Q: What surface does the nanobody cover on this target, a DUF2188 domain-containing protein from Saccharopolyspora?

A: A patch where strands, loops and part of a helix meet, mixing hydrophobic and charged side chains. All structures and binding effects here are computed predictions, not experimental findings.

Q: The target sequence is: MSVLHVVPAERIGDGWKVVGADAAERRVPCQADAVEDACLELRYEGGEVVIHDLRGRVRDKRTVRPG

The starting nanobody, numbered sequentially, is: QVQLVESGGGLVQAGGSLRLSCAASGRTSSDAAMGWFRQAPGKEREFVAVVATNGGDTDYAHSVKGRFTISRDNAKNTVYLQMNSLKPEDTAVYYCAVETDPSSKTWDIYWGQGTQVTVSS

The predicted pose of the binder on its target:
């Protein structure tokens, strides 16, 4: 099962990160777009998008069904 | 969307006090929590304090416990940070943040533009 994490960047103003299982990461300016981008990335294989709050705690999960 | 306006920053001598305010507008009825973060030049963001929507649950960074108090006036949709016994290491830009209800399909986190706090020795 593929899992992507949406976490805040380390510095305020640097946006959000979408982080994969192999430590690959990319930056997205706003959280909503980061979540949408993560869901779109999983659209074929499916998986789970784990969304973290500003303190690093898990706040939500989105299940993406394989397309 | 939520708009946040911080105020109350400034220059103060060590041992002094400041009170920060953060007024939220926009879609505020779905807010889950409001809080303060700070960022000094060249450093990562640091959690300072948070208060839940109900006003009862608060939490603080270890470095500010006993010196800082967060409070919330839901009628004004405003959060306050009372900062006492300020130290030079408290110098930073302080940012208000609000996290909307995570059960909403439009859940997001919003930042203010920041207010500078400078504590001189």
């Amino acid at each position: 099962m593929s899992v992507l994490h949406v976490v805040p960047a380390e510095r305020i103003g640097d946006g959000w990160k979408v982080v994969g299982a192999d430590a690959a990461e990319r930056r997205v300016p706003c959280q909503a777009d980061a979540v949408e981008d993560a869901c779109l990335e999983l659209r074929y294989e499916g998986g789970e998008v784990v969304i973290h709050d500003l303190r690093g705690r898990v706040r939500d999960k989105r299940t993406v069904r394989p397309g | 969307q939520v708009q946040l306006v911080e105020s109350g920053g400034g220059l103060v001598q060590a041992g002094g006090s400041l009170r920060l305010s953060c007024a939220a507008s926009g879609r505020t009825s779905s807010d889950a929590a409001m809080g303060w973060f700070r960022q000094a030049p060249g450093k990562e963001r640091e959690f300072v304090a948070v208060v839940a929507t109900n006003g009862g649950d608060t939490d603080y960074a270890h470095s500010v416990k006993g010196r800082f108090t967060i409070s919330r006036d839901n009628a004004k949709n405003t959060v306050y940070l009372q900062m006492n016994s300020l130290k030079p290491e408290d110098t930073a830009v302080y940012y208000c943040a609000v996290e909307t209800d995570p059960s909403s399909k439009t859940w997001d986190i919003y930042w203010g533009q920041g207010t500078q706090v400078t504590v001189s020795s």

What does D59Y+D108S do, in CDR2 and CDR3?

A: It is predicted to be deleterious. Two acids become uncharged, but neither the start nor this variant docks convincingly, so contacts offer no explanation.

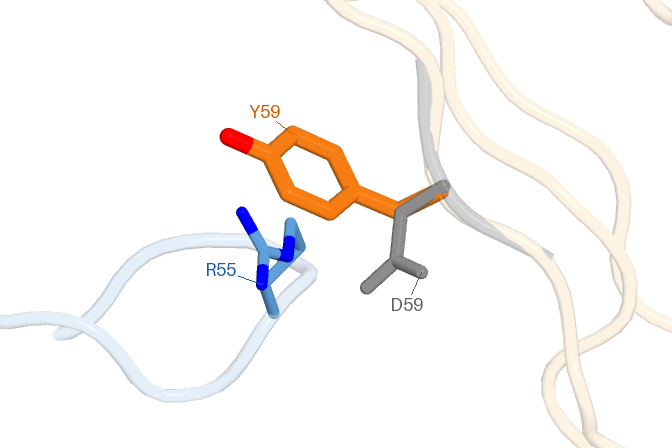
D59Y near target R55, with the old binder overlaid on the new pose; in close-ups, old side chains are gray, new ones orange and target residues blue. Throughout, dashed lines are the polar contacts of just the one model drawn; some don't hold up in repeat predictions, and the text doesn't count them.

Q: And D59R+K105H+W107L, in the same loops?

A: The modelled interaction gets weaker. The charge at binder position 59 reverses and a bulky CDR3 ring goes, with still no reliable pose to interpret.

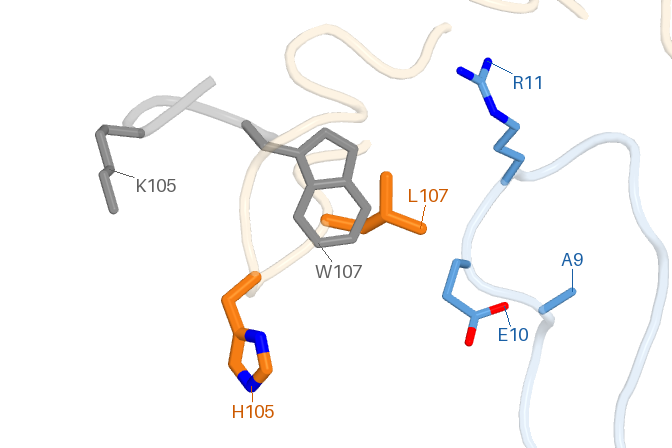
W107L and K105H, overlaid near target A9, E10 and R11.

Q: What about E99R+W107L+D108W, all in CDR3?

A: The calculation disfavors it. The loop becomes more positive and its tryptophan moves along one place, but placement stays uncertain.

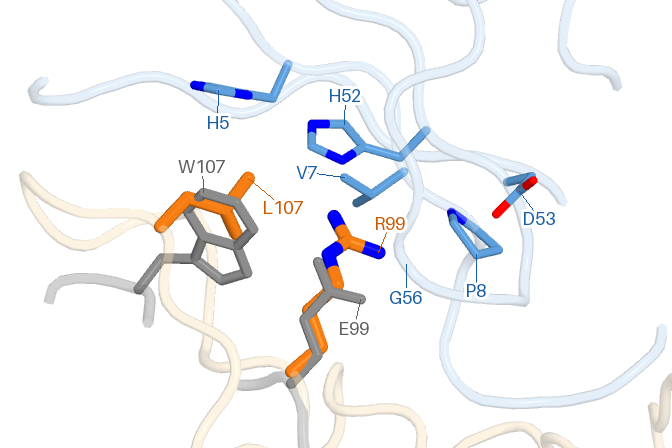
W107L and E99R, overlaid near target H5, P8, H52 and D53.

Q: How does E99G+D108S+I109F fare?

A: It gives a predicted loss. CDR3 sheds two acids and gains an aromatic ring without finding a dependable pose.

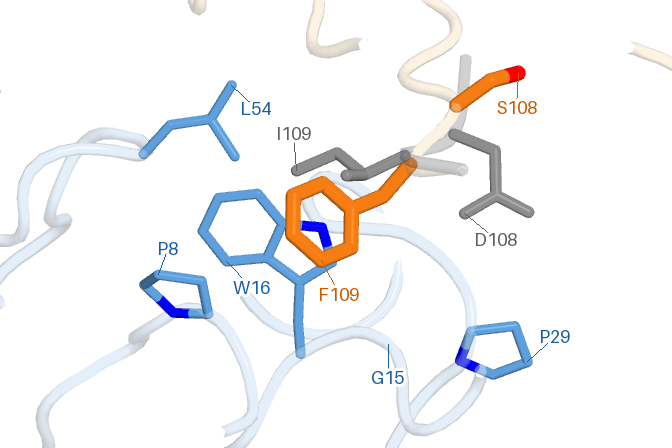
I109F and D108S, overlaid near target P8, W16, P29 and L54.

Q: And E99D+S104G?

A: That is also disfavored by the calculation. A shorter acid and a more flexible CDR3 leave the docking unresolved, so the start remains the working design.

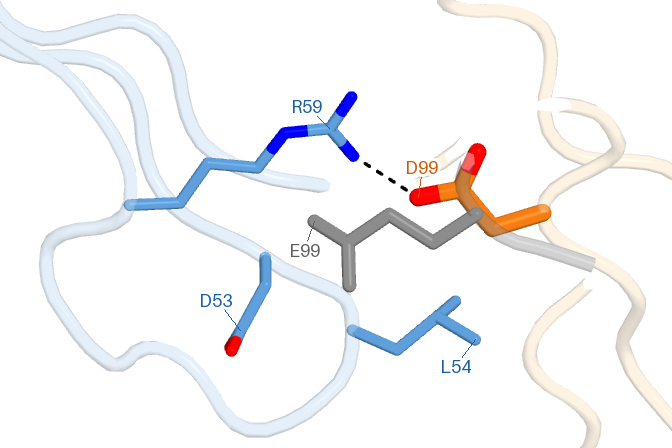
E99D with target D53, L54 and R59.

Q: What comes of T100R+T106Y+W107Q in CDR3?

A: A predicted gain, making this the working design. A credible pose now appears. Binder Y106 lies against target Q31, A32 and V35 and hydrogen-bonds to R62. Binder Q107 rests on target W16, D53 and L54, with backbone-mediated hydrogen bonds to Q31 and L54. Binder R100 has no lasting contact. Side chains that both pack and hydrogen-bond plausibly suit this mixed surface, though no single change can take the credit.

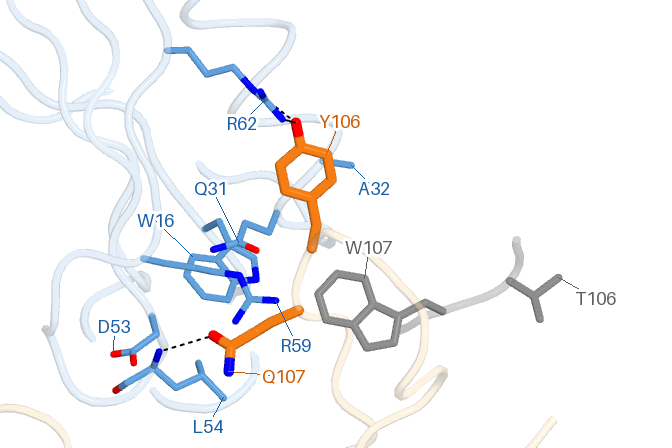
W107Q and T106Y, overlaid near target W16, Q31, A32, L54 and R62.

Q: What happens with D59E+Y106H+Q107L?

A: The modelled interaction gets much weaker, and the pose becomes unreliable. Binder D59 had a salt bridge to target R55, which a longer acid may fit differently. Histidine has less reach than tyrosine, and leucine lacks glutamine's hydrogen-bonding amide. Any of these could contribute.

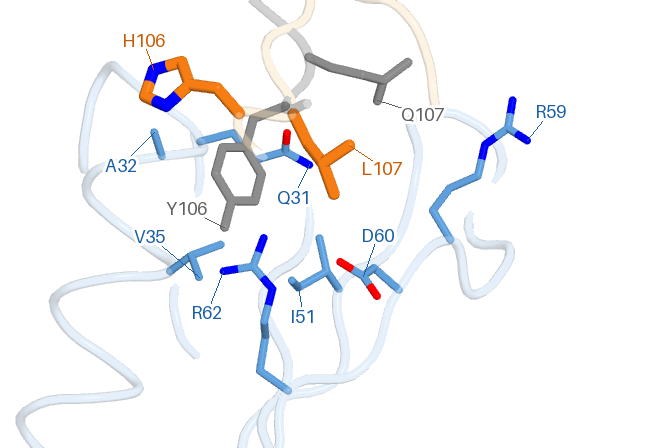
Q107L and Y106H with target Q31, A32, V35, R59 and R62.

Q: And D108E alone, in CDR3?

A: It is predicted to be beneficial and joins the working design. Neither acid touches the target consistently here. Neighboring Q107 gains packing on target Q31, while framework Q39 loses its packing on target I12. The extra methylene may help indirectly by adjusting the loop.

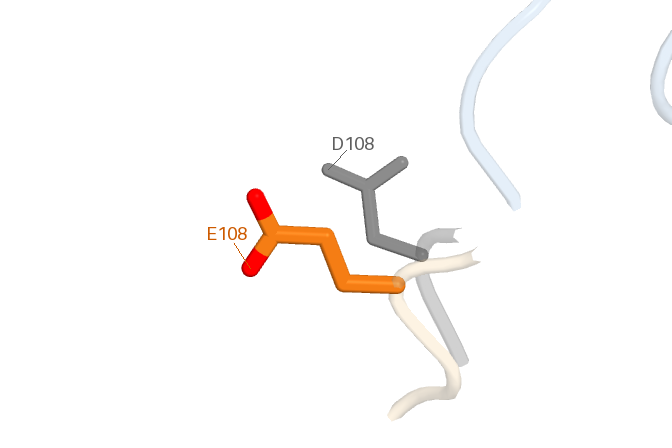
D108E, with no target residue close enough to draw.

Q: What does Y106A do?

A: It brings a large predicted loss, with no trustworthy pose left. Alanine can neither cover target Q31, A32 and V35 as the ring did nor reach R62. As a lone change, it suggests that this side chain helps anchor the binder.

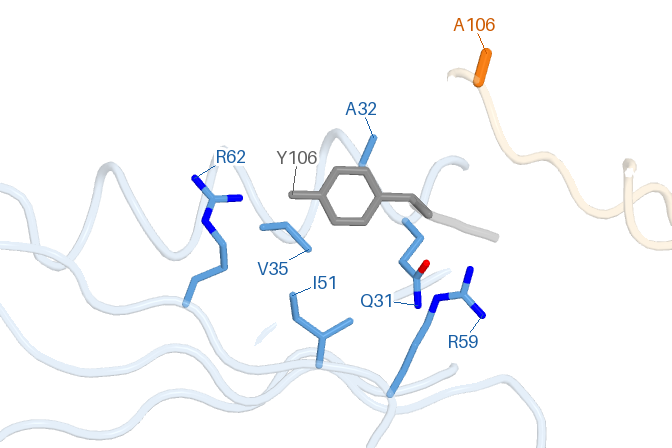
Y106A, laid onto the earlier pose near target Q31, A32, V35 and R62.

Q: How about M34Y+A52Y, in CDR1 and CDR2?

A: The calculation favors it, and both changes carry forward. Neither position has a steady target contact before or after. Elsewhere, binder Q39 regains target I12 and the backbone of binder P102 hydrogen-bonds to target R59, while Y106 leaves target Q31. The larger side chains may reshape the loops, but the contacts do not settle the cause.

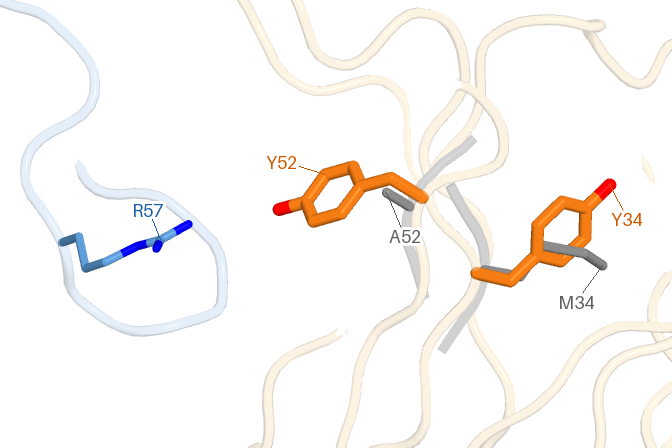
A52Y and M34Y with target R57.

Q: And A32Y+D101S, in CDR1 and CDR3?

A: It is predicted to be neutral, so the working design stays. Where the binder's alanine made no steady contact, Y32 hydrogen-bonds to target D53 and packs against D53 and R59. Position 101 stays unengaged. The pose shifts: binder Y52 reaches target D53, V50 meets R55 and R45 bonds to the E10 backbone, but binder Q39 loses target E10 and I12. These exchanges may cancel out.

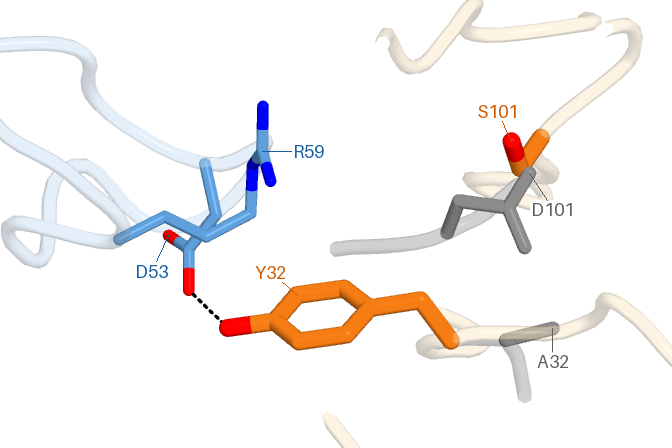
A32Y and D101S, overlaid near target D53 and R59.

Q: What about A32Y by itself?

A: The calculation strongly disfavors it, and no dependable pose remains. The alanine had no steady contact to lose, so perhaps the bulky ring fits only when CDR3 also changes.

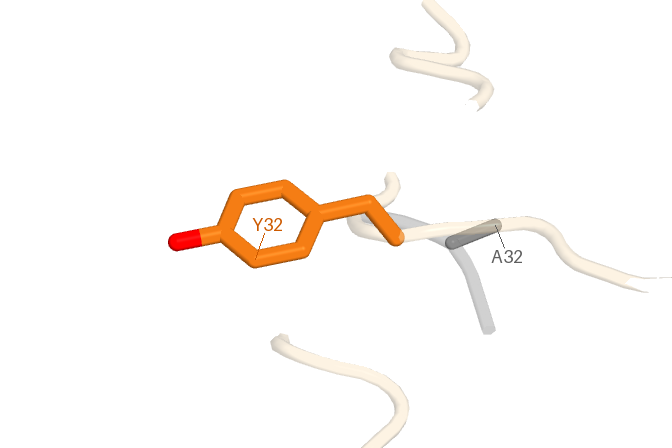
A32Y, laid onto the earlier pose, with no target residue close enough to draw.

Q: And K105G in CDR3?

A: The modelled interaction weakens sharply and the docking becomes uncertain. Binder K105 made a backbone hydrogen bond with target R59, while its charge sat near target R62. Glycine removes that potential repulsion, but may leave the backbone too flexible to hold the loop in place.

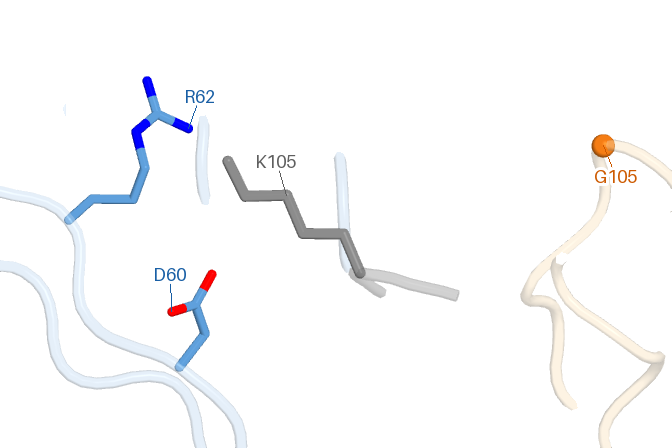
K105G, laid onto the earlier pose near target D60 and R62.

Q: What does P102I+Y106I+Q107W do to that loop?

A: It is neutral in the calculation and is not kept. Binder I102 lacks proline's backbone bond to target R59. I106 retains only target A32, giving up V35, I51 and the bond to R62. W107 loses glutamine's hydrogen bonds but spreads over target W16, Q31, I51, R59 and D60. In the shifted pose, binder E44 and R45 meet target E10 and Y52 bonds to R57, while Q39 loses its hold. Broad packing may compensate, so tyrosine at 106 is not always required.

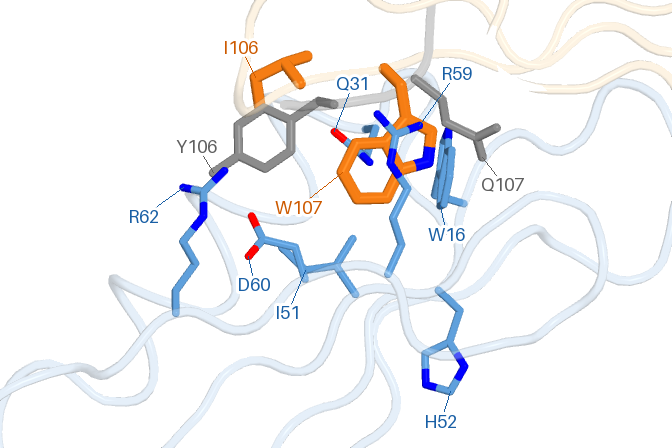
Q107W and Y106I with target W16, Q31, I51, R59 and R62.

Q: And E99Q+S103R+Y106L?

A: The predicted loss is large, leaving no reliable pose. Glutamine cannot keep binder E99's salt bridge to target R59. Binder S103 only grazed that arginine, and another positive charge there may be repelled. Leucine also lacks the ring and hydroxyl that Y106 set against target A32, V35, I51 and R62. These effects cannot be separated.

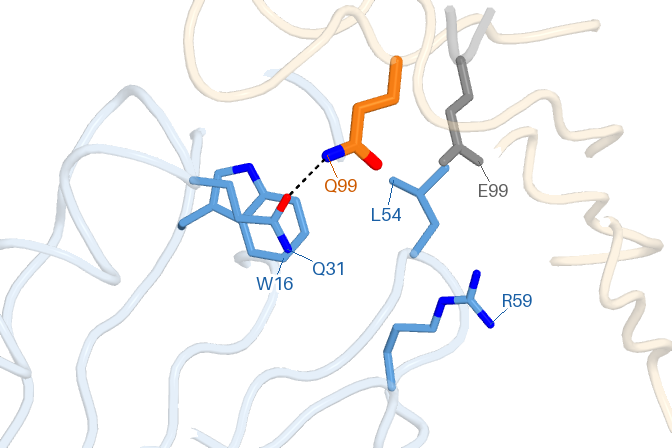
E99Q with target W16, Q31, L54 and R59.

Q: What about A32Y+N54S+P102I, one in each CDR?

A: The modelled interaction gets stronger, and all three are kept. Binder Y32 again bonds to target D53 and packs on D53 and R59. Binder position 54 stays unengaged, and I102 gives up proline's bond to target R59. As the pose shifts, binder Y52 and E99 meet target D53 and V50 meets R55. Binder Q39 loses its E10 bond and I12 packing, and S104 its backbone bond to target R59. Since A32Y alone is strongly disfavored, its partners may help accommodate the ring.

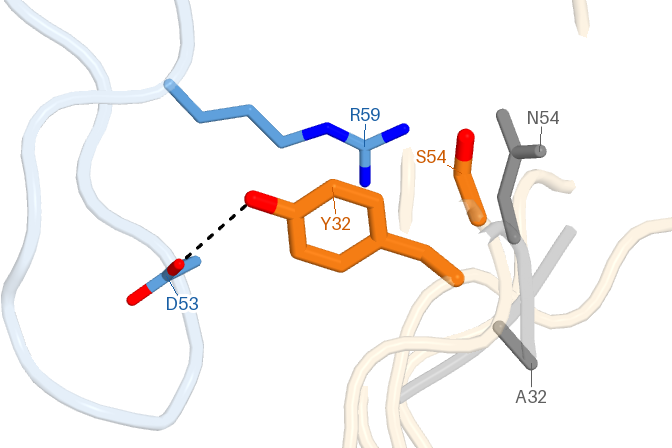
A32Y and N54S, overlaid near target D53 and R59.

Q: Which design comes out best overall?

A: This one, with a large predicted gain over the start and a moderately confident interface. It carries A32Y+M34Y+A52Y+N54S+T100R+P102I+T106Y+W107Q+D108E.

Its sequence is: QVQLVESGGGLVQAGGSLRLSCAASGRTSSDYAYGWFRQAPGKEREFVAVVYTSGGDTDYAHSVKGRFTISRDNAKNTVYLQMNSLKPEDTAVYYCAVERDISSKYQEIYWGQGTQVTVSS

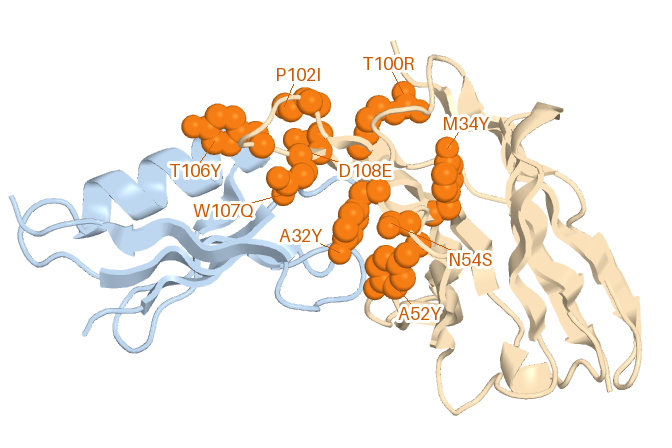
The final complex, with the target pale blue, the binder pale orange and side chains that differ from the start as orange spheres.

Q: What does this target want from a binder?

A: The predictions favor a CDR3 that combines packing with hydrogen bonding. In the final pose, binder Y106 covers target A32, V35 and E36 and bonds to E36. Q107 bonds to target Q31, E108 bonds to W16 and the Q31 backbone, and hydrophobic I109 sits on P8, W16 and L54.

The target's arginines pair with acids: binder D59 with R55, and binder E99 and D101 with target R59. Tyrosines at binder positions 32 and 52 hydrogen-bond to target D53. The framework supplies hydrophobic cover, with F37 on target L54, F47 on R55, and Y95 and W111 on I12, though these positions are untested.

The calculations argue against alanine at 106, glycine at 105 and tyrosine at 32 without accompanying changes. They also discourage replacing the acids at binder positions 59 and 99, although that evidence comes only from combined changes.